Interviewer: The target is a glycosyltransferase family A protein from Clostridium, possibly one domain of it: MNYIEKALVSFICWNRAGLNARNLNALLKSTDDFELYIIDSNSSDDTWEFIKTLNDKRIKEIKKFDLNRGCAYAINYIMSKRKSNFFSFR

The starting antibody Fv has a heavy chain (HC) and a light chain (LC), each numbered sequentially: VH: EVQLVESGGVVVQPGGSLRLSCAASGFTFEAYIMSWVRQAPGKGLEWVSLIYPNGNQIYYADSVKGRFTISRDNSKNSLYLQMSSLRAEDTALYYCASIRVGYTGRRTFYLHVWGKGTTVTVSS VL: DIQMTQSPSSLSASVGDRVTITCQASQVISTYLNWYQQKPGKAPKLLIYDATKLNTGVPSRFSGSGSGTDFTFTISSLQPEDIATYYCQQTRDYPWTFGPGTKVDIK

In silico complex, binder last:
């Protein structure tokens, strides 16, 4: 095979907007080339407001689930997308 | 209760320096883009500057570029405006405001929560 | 820079009247336009964002329309509490710019 596989990073969160902000900012300080998917499992705090401010070319999708019990759905969604590297931050 | 409280406005001489502060409470400060907007006496609104949550994206109005520095301290829930080389035309009421982002496939921005402002007067 | 103009600069109308304010951008700004209300001695308040979207808690008598360079703000039935100055604002390009404002009074 003659191709380079990019790391897939999934950031899954539910509430704790301040912690999510600090961790996402730290992740995006990296100069590494990866594909990032950010999933908000129906937060009720400012988490989604923060996620909407992010502007980085490595972010392929941001998504807020409508379901109150999104944790299991979020895990299954991520598992169905890829079997590669996960970065999960609840 | 969501609140923004500005402070530091005083009378200052032309060429002088001044630091404005804005204290935030009732929301997750570090999640929001923050902005300064000013209004000269009897005049309209003028956008001054904004700063992104992590402090890495900063924009200024042309009239203040090189003279004003916006900063934030997320651990103190505080926004700052360092002003230098002040001119008579900088005389205004300075508002602190939070920016919300609308997201419908593209980002849109609007000033949502405003403080009551702090008055800066640049006079001999 | 994108210059914003507003018309009229001031107006006086009766309670119940339909009031229309226009805002024009010097360049195409799509729908990157907001409308703010400012009452005397108070901070501005967001009424409409993205040209047409009503902010939460804003009465339905307020509306916005337009895209590109020409925008309209309407109060369908003017109320006494609507006495204020109204500003449009573009957020398409930095520096963000406001219109000069339209003062609305009651006859």
């Amino acid at each position: 095979m003659n191709y380079i596989e990019k790391a897939l990073v999934s950031f899954i969160c539910w509430n704790r907007a301040g912690l999510n902000a600090r961790n996402l900012n730290a992740l995006l300080k990296s100069t590494d080339d990866f594909e990032l998917y950010i999933i908000d499992s129906n937060s009720s705090d400012d988490t989604w407001e923060f996620i909407k401010t992010l502007n980085d070319k490595r972010i392929k999708e941001i998504k807020k689930f409508d379901l109150n019990r999104g944790c299991a759905y979020a895990i299954n969604y991520i598992m169905s997308k890829r079997k590669s590297n996960f970065f999960s931050f609840r | 209760e969501v609140q923004l409280v500005e402070s530091g406005g005083v009378v200052v001489q032309p060429g002088g320096s001044l630091r404005l502060s804005c204290a935030a409470s009732g929301f997750t400060f570090e999640a929001y883009i923050m902005s300064w907007v000013r209004q000269a006496p009897g005049k309209g609104l003028e956008w001054v500057s904004l700063i992104y949550p992590n402090g890495n994206q900063i924009y200024y109005a042309d009239s203040v570029k090189g003279r004003f520095t916006i900063s934030r301290d997320n651990s103190k829930n505080s926004l700052y405006l360092q002003m230098s080389s002040l001119r008579a035309e900088d005389t205004a009421l300075y508002y602190c405001a939070s920016i919300r982002v609308g997201y419908t496939g593209r980002r849109t921005f609007y000033l949502h929560v405003w403080g009551k402002g702090t008055t800066v007067t640049v006079s001999s | 820079d994108i210059q914003m103009t507003q018309s009229p600069s001031s107006l006086s109308a009766s309670v119940g009247d339909r009031v229309t304010i226009t805002c024009q951008a010097s360049q195409v700004i799509s729908t990157y336009l907001n409308w703010y209300q400012q009452k005397p001695g108070k901070a501005p308040k967001l009424l409409i964002y993205d040209a047409t979207k009503l902010n939460t808690g804003v009465p339905s008598r307020f509306s916005g329309s337009g895209s590109g360079t020409d925008f309209t703000f309407t109060i369908s039935s003017l109320q006494p509490e609507d006495i204020a100055t109204y500003y449009c604002q573009q957020t398409r390009d930095y520096p963000w710019t406001f219109g000069p404002g339209t003062k609305v009074d009651i006859k």

Designer: All structures and binding outcomes here are computed, not measured.

Interviewer: Does the first trial, HC T28N with HC R100K, make a better or a worse binder?

Designer: A worse one, by prediction, so the starting design remains the current lead. HC Thr28, in CDR-H1, rests against target Ala17 and hydrogen-bonds to target Asp46 through both backbone and side chain. HC Arg100, in CDR-H3, only grazes target Glu49. The variant cannot be placed reliably on the target. Disturbing the threonine's fit is a plausible cause, but the edits are not separated.

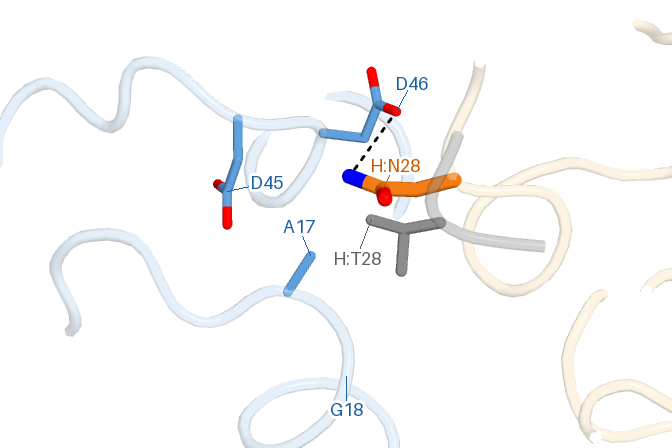
HC T28N near target Ala17 and Asp46, with the old side chain gray, the new one orange and target residues blue. The close-ups each come from a single predicted structure, whose polar contacts are dashed; the discussion ignores those that don't recur across predictions.

Interviewer: Briefly, what does HC I33Y do to binding?

Designer: It greatly impairs predicted binding and is dropped. HC Ile33, in CDR-H1, sits against Thr53 on a target helix. With tyrosine, no dependable binding arrangement emerges, perhaps because the ring is too large for that space.

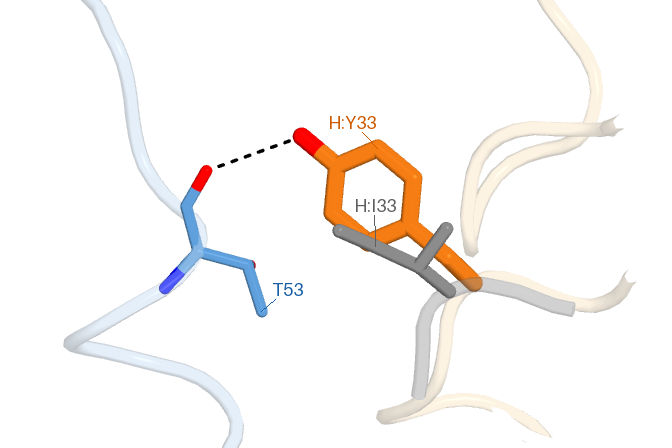
HC I33Y beside target Thr53.

Interviewer: Rank HC Y52R plus HC R100K against the current lead. Which binds more strongly?

Designer: The variant is predicted to be stronger and becomes the current lead. In CDR-H2, HC Tyr52 hardly reaches target Thr53, whereas arginine donates a hydrogen bond to that residue's backbone. HC Lys100 just brushes target Glu49, as arginine does. The new bond is the visible difference, though neither edit can take the credit alone.

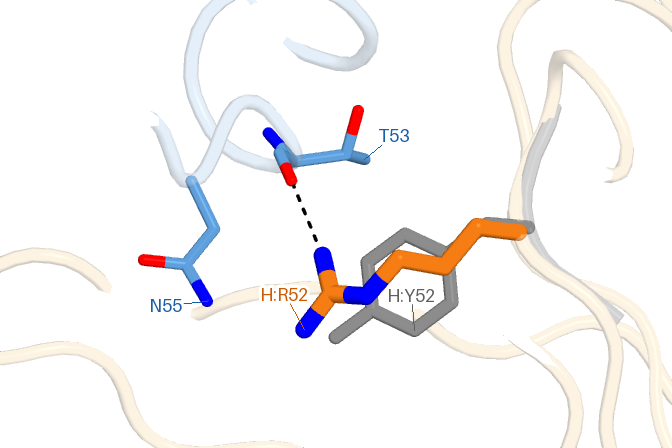
HC Y52R with target Thr53 and Asn55.

Interviewer: Would you tag HC V101M as better, worse or a tie?

Designer: Worse in the predictions, so valine stays. HC Val101, in CDR-H3, nestles against target Lys52 and Thr53. Methionine keeps the backbone hydrogen bond to target Lys52 but loses the packing. HC Tyr103 also loses its hold on target Lys52 and Ile62, and HC Arg107 its bond to the target Lys52 backbone. The compact, branched valine probably helps seat the whole loop.

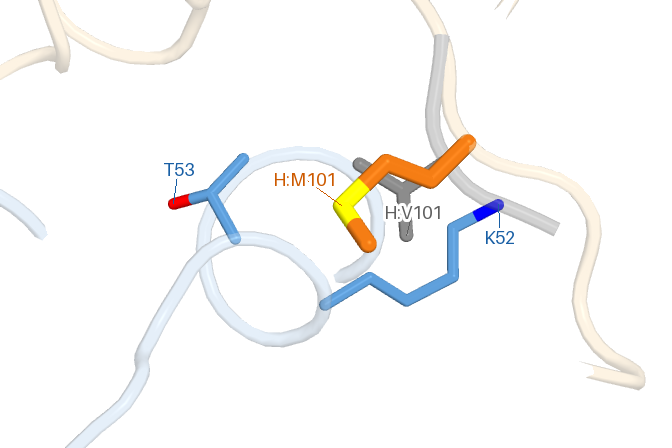
HC V101M beside target Lys52 and Thr53.

Interviewer: How is binding affected by HC N54E with HC Y103H?

Designer: Negatively, as modelled, and neither is kept. At HC position 54, in CDR-H2, glutamate touches target Asn25 as asparagine does. HC Tyr103 lies against target Lys52 and Ile62, while histidine makes no lasting contact. Its smaller, more polar ring may cover those hydrocarbon surfaces poorly, though the glutamate's charge could also matter.

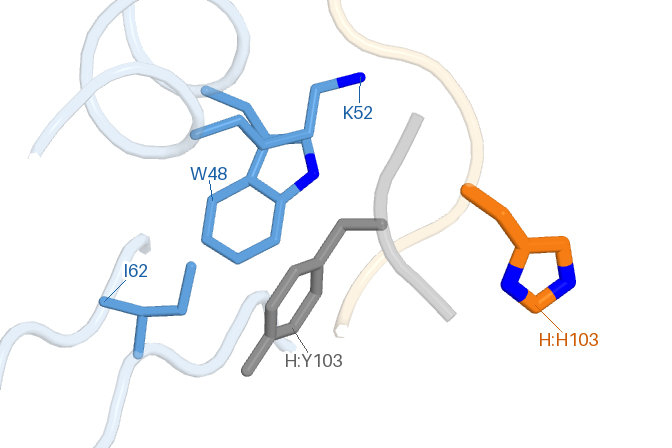
HC Y103H with target Trp48, Lys52 and Ile62.

Interviewer: Will the target be bound less tightly after HC N54F?

Designer: No, it is predicted to be bound more tightly, and this becomes the current lead. Asparagine packs only against target Asn25. Phenylalanine also reaches target Ala21, Arg22 and Phe50, bridging two helical stretches. A flat, nonpolar ring likely suits this patch of methyl group, aromatic ring and arginine's hydrocarbon stem.

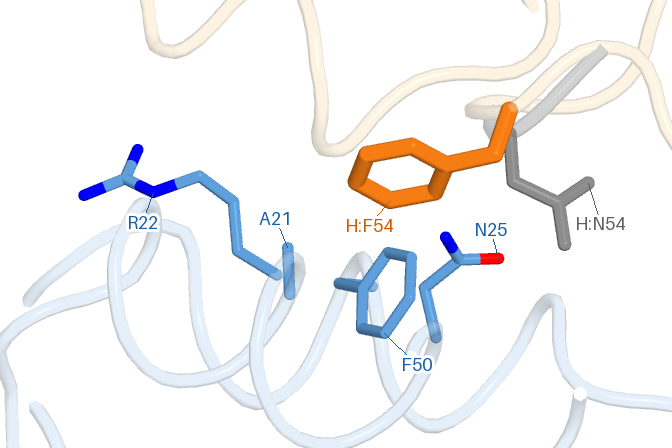
HC N54F among target Ala21, Arg22, Asn25 and Phe50.

Interviewer: Does HC F54L make this a better or a worse binder?

Designer: A far worse one, by prediction, so phenylalanine stays. Leucine retains target Asn25 but gives up target Ala21, Arg22 and Phe50. Being hydrophobic seems insufficient here without the ring's reach and shape.

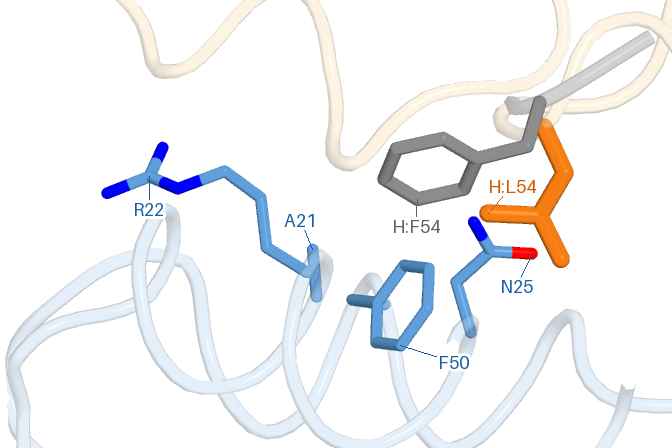
HC F54L among target Ala21, Arg22, Asn25 and Phe50.

Interviewer: In brief, what about HC F54M and binding?

Designer: It impairs predicted binding and is set aside. Methionine touches target Asn25 and Lys29, leaving target Ala21, Arg22 and Phe50. The flexible chain finds a different partner, which apparently does not repay the loss.

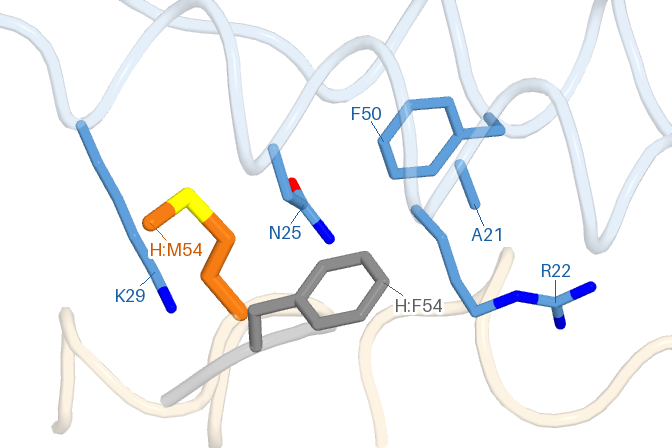
HC F54M with target Ala21, Arg22, Asn25, Lys29 and Phe50.

Interviewer: Which binds more strongly, the current lead or a variant with HC R52Y, HC F109Y and LC T52S?

Designer: The variant appears stronger in the predictions, and all three edits carry forward. Restoring HC Tyr52 trades the hydrogen bond to target Thr53's backbone for a glancing touch, so that bond looks dispensable. HC position 109, in CDR-H3, and LC position 52, in CDR-L2, have no consistent target contact before or after. The contacts do not explain this gain.

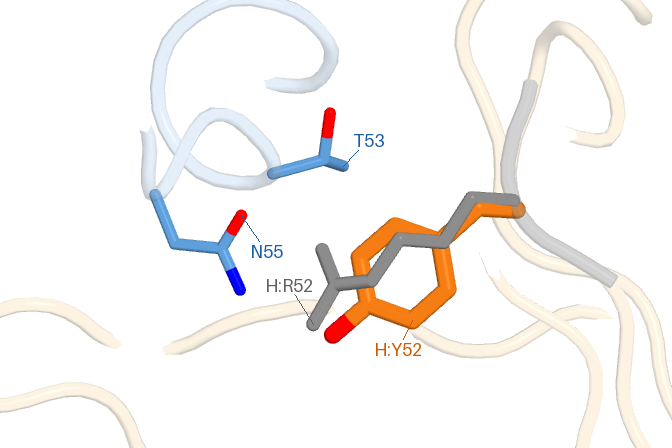
HC R52Y with target Thr53 and Asn55.

Interviewer: Better, worse or a tie for HC T28G, HC P53Y and HC F54L together?

Designer: Far worse, as computed, and the current lead stands. The variant has no trustworthy placement. The edits remove the threonine side chain that bonds to target Asp46, the CDR-H2 proline lying against target Phe50 and Thr53, and the neighboring phenylalanine ring. HC F54L is already damaging alone, so the cost of the other two is unclear.

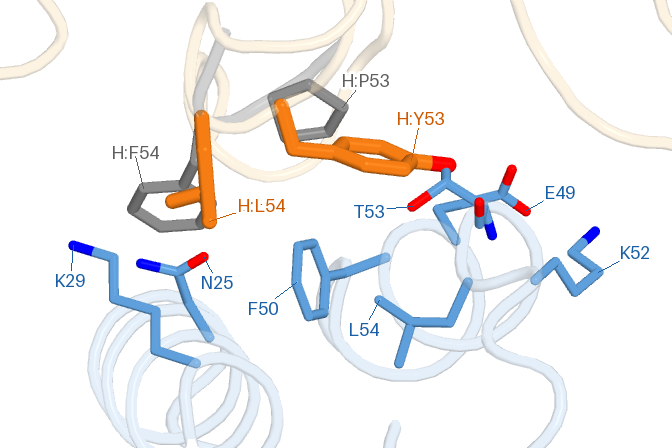
HC F54L and HC P53Y, laid onto the earlier design's pose, near target Asn25, Phe50 and Thr53.

Interviewer: How do HC E30M, HC Y52F and HC F54Y affect binding?

Designer: Negatively, the predictions say, so none is kept. Methionine at HC position 30, in CDR-H1, still touches target Gly18 and adds target Ala21, but forfeits glutamate's salt bridge to target Arg22. HC Phe52 skims target Thr53, like tyrosine. HC Tyr54 holds target Asn25 and Phe50 but loses target Ala21 and Arg22. The missing charge or the added hydroxyl could each contribute.

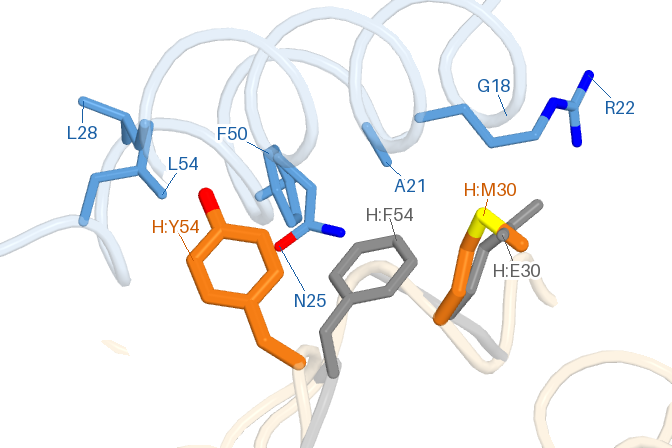
HC F54Y and HC E30M with target Gly18, Ala21, Arg22, Asn25 and Phe50.

Interviewer: Is the target held less tightly after HC F27L?

Designer: No, about equally tightly by prediction, and the current lead is unchanged. Either residue at this CDR-H1 position makes only marginal contact with target Asp46. HC Thr28 loses its side-chain hydrogen bond to that aspartate, suggesting that this bond alone is not decisive.

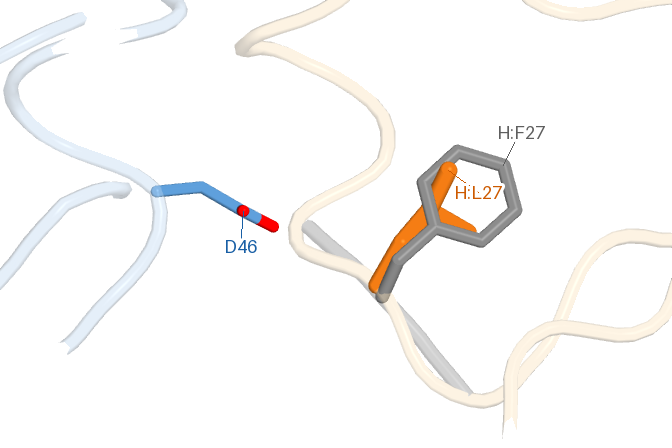
HC F27L near target Asp46.

Interviewer: Do HC T28D, HC Y32G and HC I33V give a better or a worse binder?

Designer: A much worse one is predicted, and all are dropped. In the current lead, HC Thr28 and HC Tyr32 hydrogen-bond to target Asp46, the tyrosine also leans on target Asp46 and Glu49, and HC Ile33 meets target Thr53. The variant's position is too uncertain to read contacts from. Aspartate may repel this acidic patch, while glycine and valine offer less packing surface.

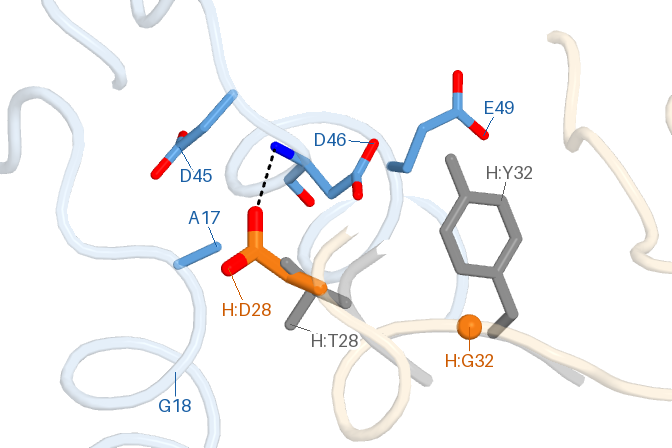
HC T28D and HC Y32G near target Ala17, Asp46 and Glu49.

Interviewer: Briefly, what do HC F54D, HC K100R and HC Y110W do to binding?

Designer: They sharply impair modelled binding and are not kept. HC Asp54 scarcely meets target Asn25, and the ring's packing is gone. HC Lys100 rests against target Glu49 in the current lead, and arginine forms a salt bridge there. HC position 110, in CDR-H3, has no stable contact either way. Putting a charge at the largely nonpolar patch plausibly costs more than the salt bridge returns.

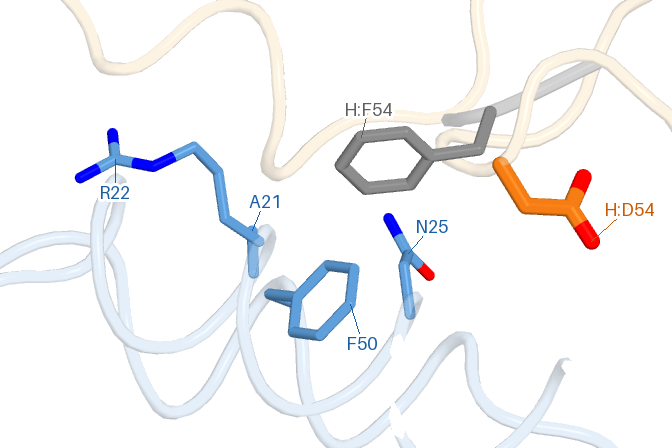
HC F54D with target Ala21, Arg22, Asn25 and Phe50.

Interviewer: How does a variant with HC Y52F, HC K100Y and HC Y103F rank against the current lead?

Designer: The current lead is predicted to bind far more strongly, and stays. HC Phe52 still grazes target Thr53, and HC Phe103 preserves the packing with target Lys52 and Ile62. HC Tyr100 loses most of lysine's contact with target Glu49. Removing a positive charge beside that acid may hurt, but this trial does not isolate it.

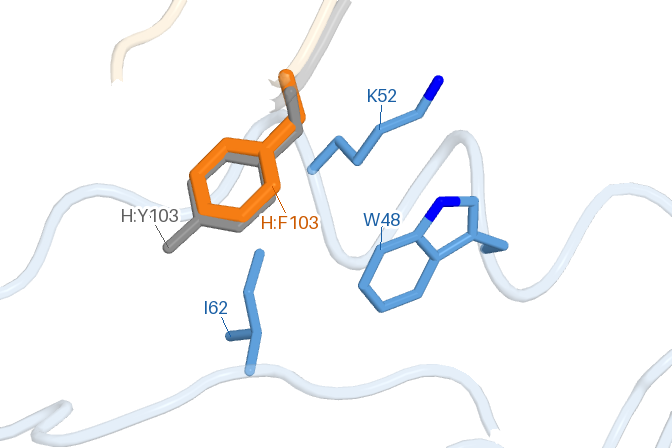
HC Y103F with target Trp48, Lys52 and Ile62.

Interviewer: Is HC E30D with HC Q57N better, worse or a tie?

Designer: Far worse in the predictions, so both are dropped. Each edit shortens a side chain by one carbon. HC Asp30 keeps the salt bridge to target Arg22 but no longer touches target Gly18. In CDR-H2, HC Asn57 loses glutamine's hydrogen bond to target Asn55. Reach seems to matter at one or both sites.

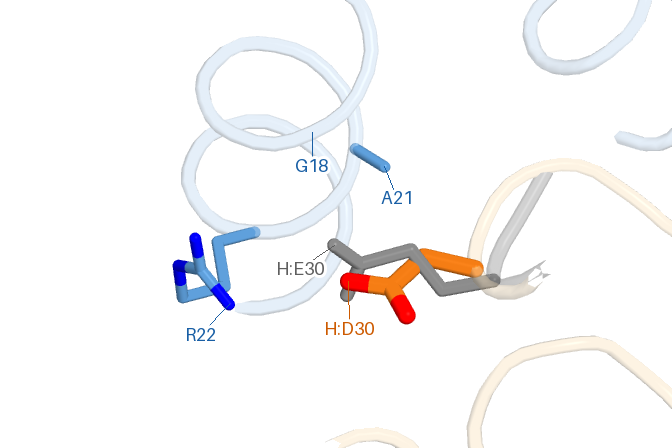
HC E30D beside target Gly18, Ala21 and Arg22.

Interviewer: How is binding affected by HC T28L, HC F54L and HC R107L?

Designer: Very negatively, as computed, and none is adopted. No convincing bound arrangement emerges. Leucine's side chain cannot reproduce the hydrogen bond from HC Thr28 to target Asp46, or those from HC Arg107, in CDR-H3, to the backbone of target Lys52 and Leu54. Still, HC F54L alone could account for a large loss.

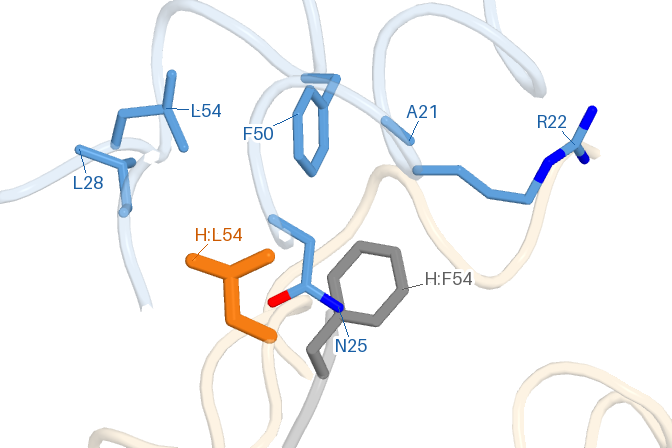
HC F54L near target Ala21, Arg22, Asn25 and Phe50.

Interviewer: Which design is best overall?

Designer: The one from the ninth trial, carrying HC N54F, HC R100K, HC F109Y and LC T52S relative to the start. It is predicted to bind far better than the starting design, with moderate confidence in its interface. Its sequence is: VH: EVQLVESGGVVVQPGGSLRLSCAASGFTFEAYIMSWVRQAPGKGLEWVSLIYPFGNQIYYADSVKGRFTISRDNSKNSLYLQMSSLRAEDTALYYCASIKVGYTGRRTYYLHVWGKGTTVTVSS VL: DIQMTQSPSSLSASVGDRVTITCQASQVISTYLNWYQQKPGKAPKLLIYDASKLNTGVPSRFSGSGSGTDFTFTISSLQPEDIATYYCQQTRDYPWTFGPGTKVDIK

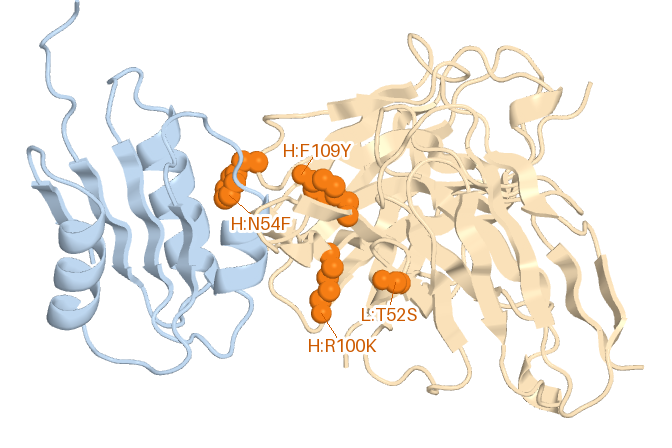
The final complex, with the target pale blue, the binder pale orange and side chains that differ from the start as orange spheres.

Interviewer: What does this target want from a binder?

Designer: The predictions favor an interface carried by the heavy chain. The clearest preference is for HC Phe54 against target Ala21, Arg22, Asn25 and Phe50, where asparagine, leucine and methionine all fare worse. Single edits also support the branched HC Ile33 and HC Val101 beside target Thr53 over the bulkier or longer replacements tried.

With less certainty, since the evidence comes from combined edits, they favor HC Thr28 and HC Tyr32 as hydrogen-bonding partners for target Asp46, the full reach of HC Glu30 and HC Gln57 toward target Arg22 and Asn55, and a small HC Pro53 against target Phe50. In CDR-H3, they favor a positive HC residue 100 near target Glu49, HC Tyr103 over target Lys52 and Ile62, and HC Arg107 bonding to the target backbone.

They argue against adding acids near target Asp46 or at HC position 54, crowding target Thr53, and assuming that a shorter side chain with the same chemistry will do the same job.